# Editing an antibody Fv against a DUF3310 domain-containing protein

Target sequence: MRHSHYHRDVKHLDTIDVYRVLQMFDVTDPCAQHAIKKLLCAGQRGVKTEEQDIREAHDTLARRLQMFAEDDAALEGAE

Starting antibody, with heavy (HC) and light (LC) chains each numbered sequentially: VH: QITLKESGPTLVKPTQTLTLTCTFSGFSLSTSILGVSWIRQPPGKALEWLASIFSKSFNEYNPSLKSRLTVTKDTSKNQVVLTMTNMDPVDTATYYCARIIISLFDYWGQGTLVTVSS VL: DIQMTQSPSSLSTSVGDRVTITCRASQDTDDNYAWYQQKPGKAPKLLIYDDGGSASGVASRFSGSGSGTDFTFTISSLQPEDVATYFCQQAHFFEITFGQGTKLEIK

Modelled complex:
């Protein structure tokens, strides 16, 4: 079911951390993992501001998009 | 139970290519958030990260060694293979494979000492 | 490239003492830090990660904190089994960098 994709069973856990969240939602893209980690605690990491955390998450995803473009160019050049 | 184990030659001559295999159990690289990394440690010296590979064939390499390194995986065998070309005596080290989650190495193999000498 | 400077390089102190080890990154990074313990002839073991994270089974006397480029690892009361070399670790994007280590001994 599409809407069940937003729910996970946590009744067997006392606490969850960001690594458990990533595991439970099957976040397999490494850049997505890093971005989600930064966003979930944005502004709560002591010295970093919320804006800085959001910028770092943005930069991580931007690098991922560059990688997709690089891979597409390599496939086109290999013909 | 999560385990990793390095296998391969323990003695390599200068200029040869080193091939090491990491065999792991208790987790999978097919559809998980996990990766496997290679880290080395020369005797008495600091750890040096070499390469990481993740479930989507997402590979990253230490920039200073990238031209010499290739990492591949066989998810059906739970294996990761490191290839390092043009070995030199300065590459003598214990080579570890470790499980990586984001940037953390939570489980390590026992390591294998690779000596590079004539 | 990110350089990690770990200090002190060695430390000899008494059981029950508070131990403090520091790491400094050459530039502010956007990723987390971690601390590893390595006993002679053994693989490193993850102890502390992020702000307040502790690996499973790690004693409560171990803690870590970080601010910008400066990271601190503390053993609140040194025990005999804590004799080891300790390494800090940081990442930028996917590039991993370790400090050069601190060898901890008991007087």
């Amino acid at each position: 079911m599409r809407h069940s994709h937003y729910h996970r069973d946590v009744k067997h856990l006392d606490t969850i951390d960001v690594y458990r969240v990533l595991q439970m939602f099957d976040v397999t893209d490494p850049c997505a993992q890093h971005a989600i980690k930064k966003l979930l605690c944005a502004g709560q990491r002591g010295v970093k501001t919320e804006e800085q955390d959001i910028r770092e998450a943005h930069d991580t995803l931007a690098r991922r998009l560059q990688m997709f473009a690089e891979d597409d160019a390599a496939l086109e050049g290999a013909e | 139970q999560i385990t990793l184990k390095e296998s391969g030659p323990t003695l390599v001559k200068p200029t040869q290519t080193l091939t090491l295999t990491c065999t792991f159990s208790g987790f999978s690289l097919s559809t998980s958030i996990l990766g496997v990394s290679w880290i080395r440690q020369p005797p008495g010296k600091a750890l040096e990260w070499l390469a990481s590979i993740f479930s989507k064939s997402f590979n990253e390499y230490n920039p200073s060694l990238k031209s010499r390194l290739t990492v591949t995986k066989d998810t059906s065998k739970n294996q990761v293979v490191l290839t390092m070309t043009n070995m030199d005596p300065v590459d003598t080290a214990t080579y570890y494979c470790a499980r990586i989650i984001i940037s953390l190495f939570d489980y390590w193999g026992q390591g294998t000492l690779v000596t590079v000498s004539s | 490239d990110i350089q990690m400077t770990q200090s002190p390089s060695s430390l000899s102190t008494s059981v029950g003492d508070r131990v403090t080890i520091t790491c400094r990154a050459s530039q502010d990074t956007d990723d987390n830090y971690a601390w590893y313990q390595q006993k002679p002839g053994k693989a490193p073991k993850l102890l502390i990660y992020d702000d307040g994270g502790s690996a499973s089974g790690v004693a409560s006397r171990f803690s870590g904190s970080g601010s910008g480029t400066d990271f601190t690892f503390t053993i609140s009361s040194l025990q005999p089994e804590d004799v080891a070399t300790y390494f800090c670790q940081q990442a930028h994007f996917f590039e991993i960098t370790f400090g050069q280590g601190t060898k901890l001994e008991i007087k």

All structures and binding outcomes here are computational estimates, and none has been measured.

## 1. LC Phe94

LC Phe94, in CDR-L3, rests against target Pro30, Cys31 and His34. What does leucine in place of Phe94 do?

Result: Predicted affinity stays level with the starting design, which remains the current lead. Leucine keeps only Pro30, and HC Phe58 loses target Cys31. A new salt bridge from LC Asp31 to target Lys48 may compensate, although LC Asp28 also nears the like-charged target Glu56.

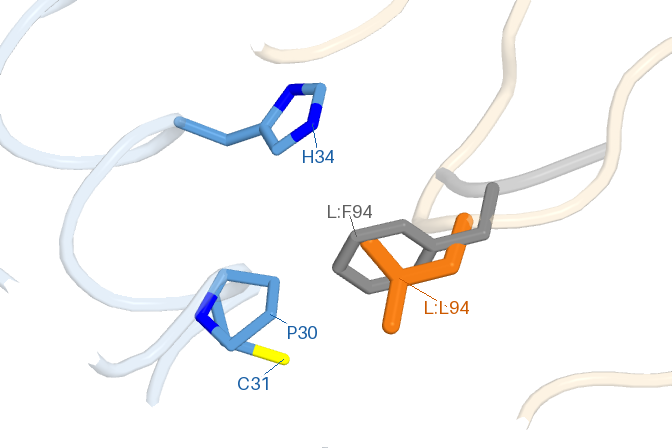
Leucine (orange) in place of LC Phe94 (gray), with target Pro30, Cys31 and His34 (blue). Each close-up shows one of several predicted models, with close polar atoms joined by dashes; only those that persist from model to model count as bonds in the text.

## 2. HC Leu104

In CDR-H3, HC Leu104 lies against target Tyr19. How does isoleucine in place of Leu104 fare?

Result: Affinity is expected to be similar, so leucine stays. Isoleucine only grazes Tyr19, suggesting that close packing here contributes little.

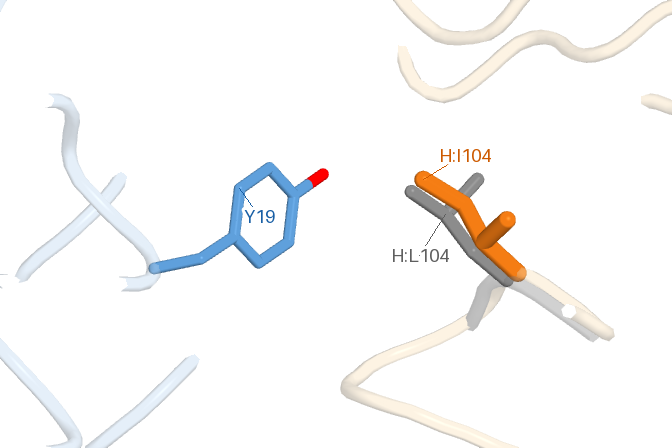
Isoleucine in place of HC Leu104, beside target Tyr19.

## 3. HC Ser55

HC Ser55, in CDR-H2, brushes target Thr28. What follows from asparagine in place of Ser55?

Result: No real change in affinity is predicted, and the edit is dropped. Asparagine makes only glancing contact with target Thr28 and Pro30, as befits a peripheral position.

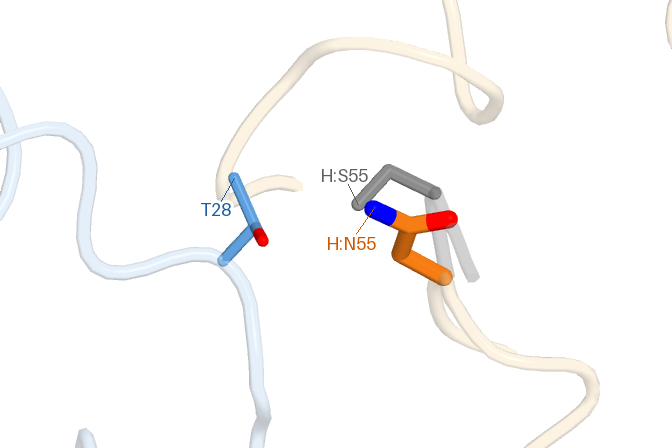
Asparagine in place of HC Ser55, near target Thr28.

## 4. HC Ile33

HC Ile33, in CDR-H1, contacts target Leu22, Gln23, Val27 and Gln33, and makes a backbone hydrogen bond with Gln33. What happens with valine in place of Ile33?

Result: Expected affinity holds steady, and the current lead keeps isoleucine. Valine, one carbon smaller, gives up Val27 but preserves the other contacts and the hydrogen bond, which apparently suffice.

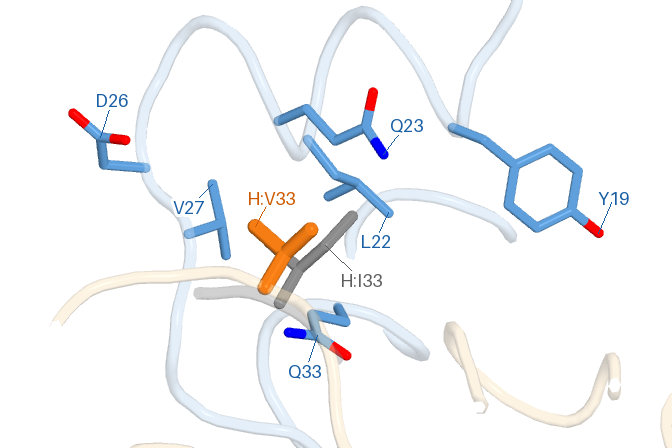
Valine in place of HC Ile33, with target Leu22, Gln23, Val27 and Gln33.

## 5. HC Phe58

The ring of HC Phe58, in CDR-H2, meets target Pro30, Cys31, Arg64 and Met67. How does isoleucine in place of Phe58 compare?

Result: The edit is expected to enhance affinity, and this design becomes the current lead. Isoleucine retains Pro30, Arg64 and Met67 while releasing Cys31. A compact, branched hydrophobic group may fit this patch more comfortably than a ring, though no added contact accounts for the gain.

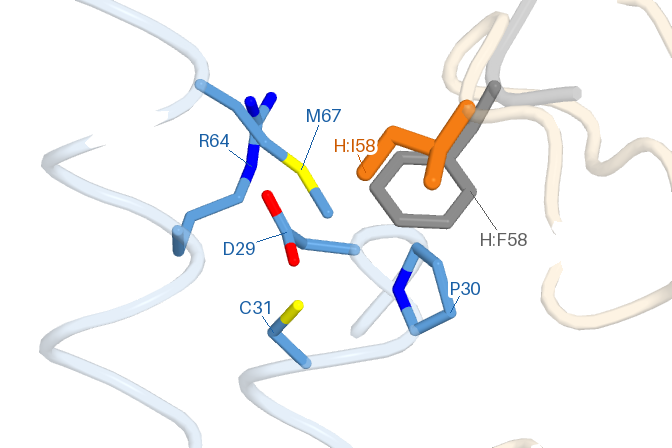
Isoleucine in place of HC Phe58, with target Pro30, Cys31, Arg64 and Met67.

## 6. HC Leu34

HC Leu34, in CDR-H1, has no consistent contact with the target. What does phenylalanine in place of Leu34 do?

Result: This design is expected to enhance affinity greatly and becomes the current lead, carrying HC Ile58 with it. Phenylalanine only skims target Gln23, and a salt bridge between LC Asp30 and target Lys48 disappears, so the contacts do not explain the gain. The ring might instead support the shape of the binding loops.

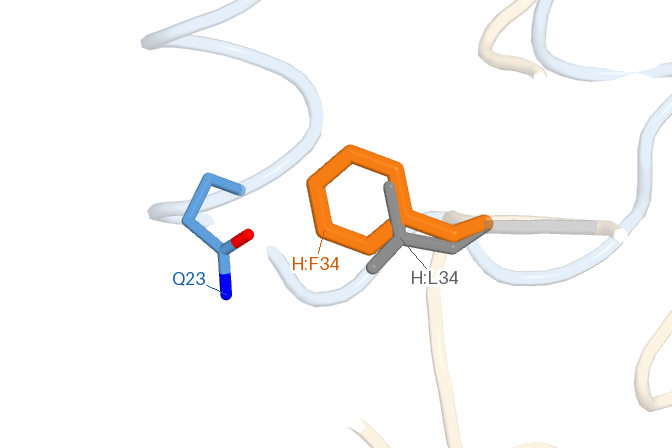
Phenylalanine in place of HC Leu34, near target Gln23.

## 7. LC Asp28

In CDR-L1, LC Asp28 sits near another negative charge, target Glu56. What is the effect of glutamine in place of Asp28?

Result: Predicted affinity is essentially unchanged, so aspartate remains. Neutral glutamine removes the like-charge pairing and leans against target Lys48. The repulsion was perhaps weak already, as it often is where water screens charges.

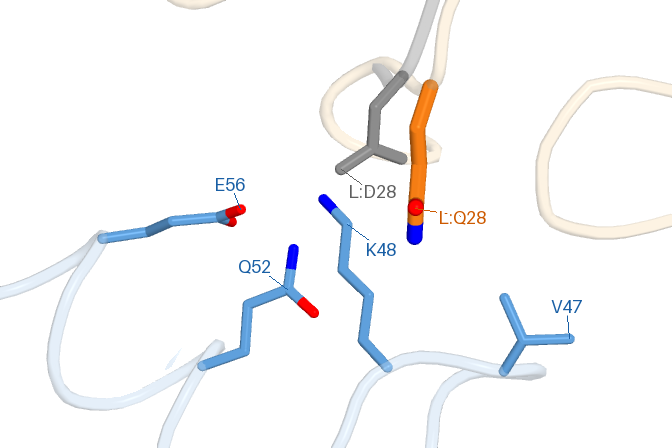
Glutamine in place of LC Asp28, with target Lys48 and Glu56.

## 8. HC Ile102

HC Ile102, in CDR-H3, nestles among target Tyr19, Leu22, Gln33, His34 and Lys37. How does arginine in place of Ile102 fare?

Result: Arginine is expected to reduce affinity sharply and is discarded. It hydrogen-bonds to Tyr19 and still contacts Tyr19, Leu22 and Lys37, but loses Gln33 and His34. HC Ile33 also parts from target Leu22, and HC Lys56 from target Pro30. A long, positive side chain beside the positive Lys37 probably costs more than the hydrogen bond returns.

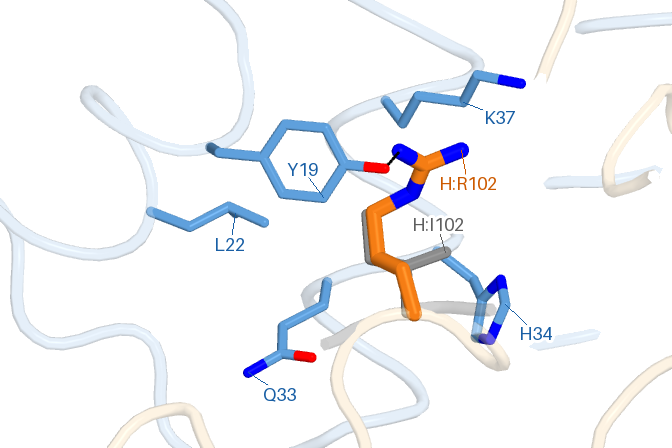
Arginine in place of HC Ile102, among target Tyr19, Leu22, Gln33, His34 and Lys37.

## 9. LC Phe93

In the current lead, LC Phe93 of CDR-L3 spans target Cys31, His34, Thr60 and Arg63. What comes of leucine in place of Phe93?

Result: The two designs have similar predicted affinity, and phenylalanine is retained. Leucine holds only His34, so the ring's wider reach seems to add little.

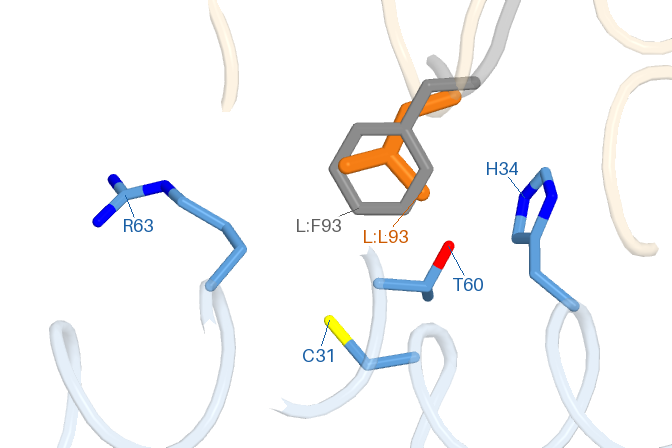
Leucine in place of LC Phe93, with target Cys31, His34, Thr60 and Arg63.

## 10. HC Ile33

HC Ile33 now touches target Leu22, Gln23 and Asp26, with its backbone hydrogen bond to Gln33 intact. What does valine in place of Ile33 do in this setting?

Result: Once again, expected affinity hardly moves, and isoleucine stays. Valine trades Leu22 for target Val27 and keeps the rest. The hydrogen bond survives in both valine designs and may matter more than the exact packing.

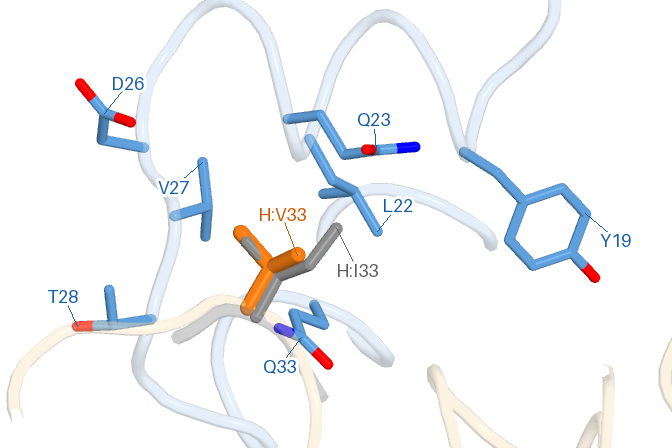
Valine in place of HC Ile33, with target Leu22, Gln23, Asp26, Val27 and Gln33.

## 11. HC Ile102

HC Ile102 reaches from target Tyr19 and Leu22 across to Gln33, His34 and Lys37. What happens with proline in place of Ile102?

Result: The edit is expected to reduce affinity and is not kept. Proline holds Gln33, His34 and Lys37 but loses Tyr19 and Leu22, while LC Phe93 gains a backbone hydrogen bond to target His34. Lost hydrophobic packing is a likely cause, and proline's constrained backbone may contribute.

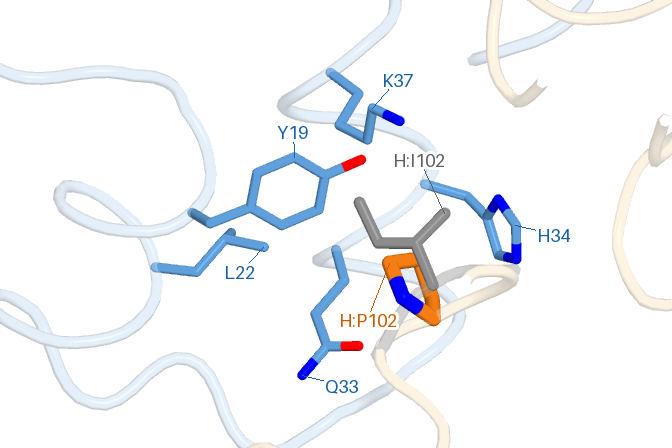
Proline in place of HC Ile102, among target Tyr19, Leu22, Gln33, His34 and Lys37.

## 12. HC Phe34

HC Phe34 makes only faint contact with target Gln23. How does isoleucine in place of Phe34 compare?

Result: A large reduction in affinity is expected, so phenylalanine stays. The complex cannot be modelled reliably, leaving no contacts to interpret. Both leucine and isoleucine fall far short of phenylalanine in the predictions, which suggests a structural role for the ring that hydrophobicity alone cannot fill.

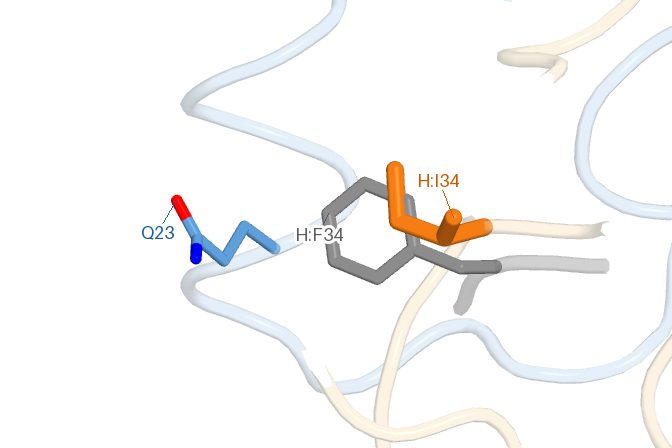
Isoleucine in place of HC Phe34, with target Gln23.

## 13. HC Phe54

HC Phe54, in CDR-H2, lies against target Pro30. What follows from isoleucine in place of Phe54?

Result: This design is expected to reduce affinity greatly and is set aside. Isoleucine still touches Pro30, and LC Ser67 gains contact with target Gly46, so the contacts offer no clear explanation. Aromatic faces interact favorably with proline rings, and isoleucine may be unable to reproduce that fit.

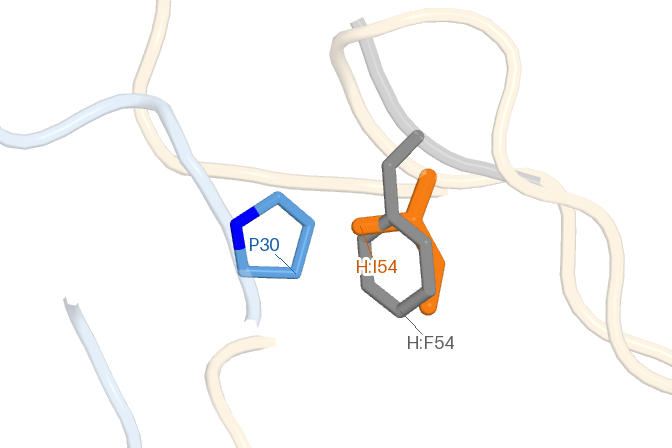
Isoleucine in place of HC Phe54, beside target Pro30.

## 14. HC Ile102

The neighbors of HC Ile102 are still target Tyr19, Leu22, Gln33, His34 and Lys37. What about valine in place of Ile102?

Result: Valine roughly matches the current lead in predicted affinity and is not adopted. Its packing narrows to Tyr19 and His34, and it adds a backbone hydrogen bond to His34. It may be tolerated because it keeps Tyr19, unlike proline, and carries no charge, unlike arginine.

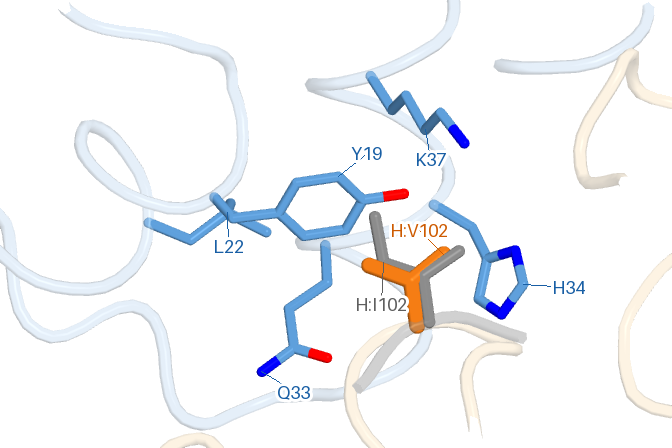
Valine in place of HC Ile102, among target Tyr19, Leu22, Gln33, His34 and Lys37.

## 15. HC Ile101

HC Ile101, in CDR-H3, presses against target Tyr19. What does aspartate in place of Ile101 do?

Result: The edit is expected to reduce affinity steeply, and isoleucine remains. Aspartate scarcely reaches Tyr19, HC Ile33 loses target Leu22, and HC Ile102 loses target Gln33. Replacing hydrophobic packing with a charge that prefers water probably outweighs the salt bridge regained between LC Asp30 and target Lys48.

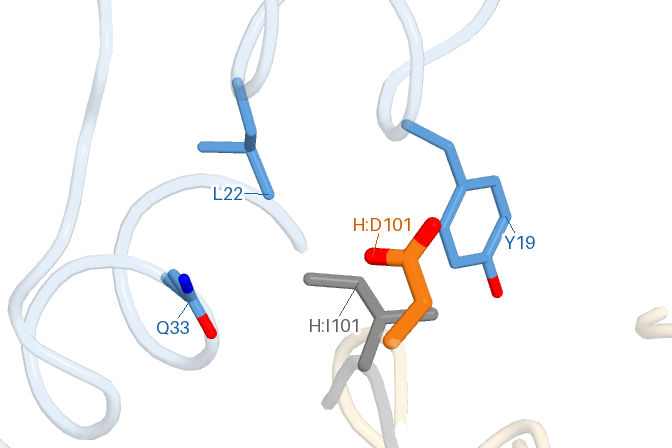
Aspartate in place of HC Ile101, with target Tyr19, Leu22 and Gln33.

## 16. HC Ser32

HC Ser32, in CDR-H1, lightly touches target Thr28. How does alanine in place of Ser32 fare?

Result: Computed affinity is about the same, so serine stays. Alanine brushes Thr28 too, suggesting the hydroxyl is dispensable. HC Ile33 loses target Asp26, and HC Lys56 loses target Thr28 and Pro30, at no evident cost.

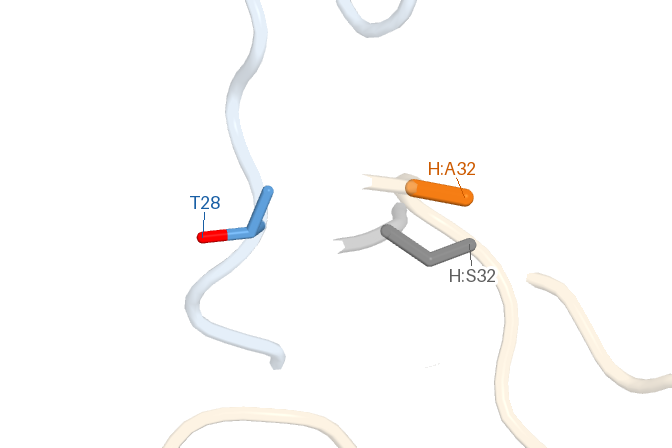
Alanine in place of HC Ser32, near target Thr28.

## 17. HC Ile58

HC Ile58 sits against target Pro30, Arg64 and Met67. What is the effect of glutamate in place of Ile58?

Result: Little change in affinity is expected, and the current lead stands. Glutamate keeps Met67 and forms a salt bridge with target Arg63. HC Ser57 takes over Pro30 and Arg64, and HC Lys56 hydrogen-bonds to target Thr28. These gains plausibly balance the lost packing, including that of LC Phe93 against Arg63.

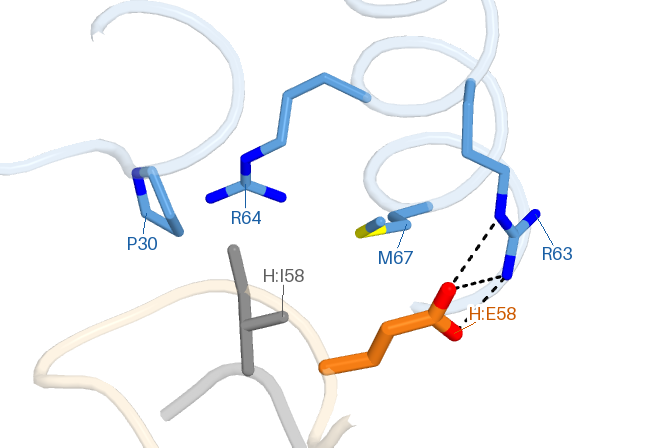
Glutamate in place of HC Ile58, with target Pro30, Arg63, Arg64 and Met67.

## What this target wants

The best design has isoleucine in place of HC Phe58 and phenylalanine in place of HC Leu34. Together they are expected to enhance affinity greatly over the start, though confidence in the modelled interface is moderate.

Final sequence: VH: QITLKESGPTLVKPTQTLTLTCTFSGFSLSTSIFGVSWIRQPPGKALEWLASIFSKSINEYNPSLKSRLTVTKDTSKNQVVLTMTNMDPVDTATYYCARIIISLFDYWGQGTLVTVSS VL: DIQMTQSPSSLSTSVGDRVTITCRASQDTDDNYAWYQQKPGKAPKLLIYDDGGSASGVASRFSGSGSGTDFTFTISSLQPEDVATYFCQQAHFFEITFGQGTKLEIK

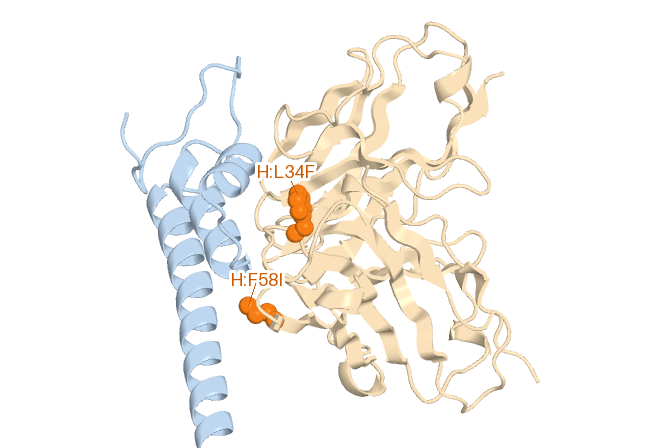
The final complex, with the target pale blue, the antibody pale orange, and HC Phe34 and Ile58 as orange spheres.

The predictions favor phenylalanine at HC 54, against target Pro30, and at HC 34, despite its slight contact. They favor branched hydrophobic residues against target Tyr19: isoleucine at HC 101, and isoleucine or valine at HC 102. At HC 58, isoleucine is preferred to phenylalanine, and glutamate does about as well as isoleucine.

The final model also pairs LC Asp50 and Asn32 with target Lys37, and LC Asp30 with target Lys38, though no edit tests these. HC 32, 33, 55 and 104 and LC 28, 93 and 94 accept the modest edits tried, without predicted gain.

The choices to avoid, by these predictions, are aspartate at HC 101, arginine or proline at HC 102, and isoleucine in place of the rings at HC 34 and 54.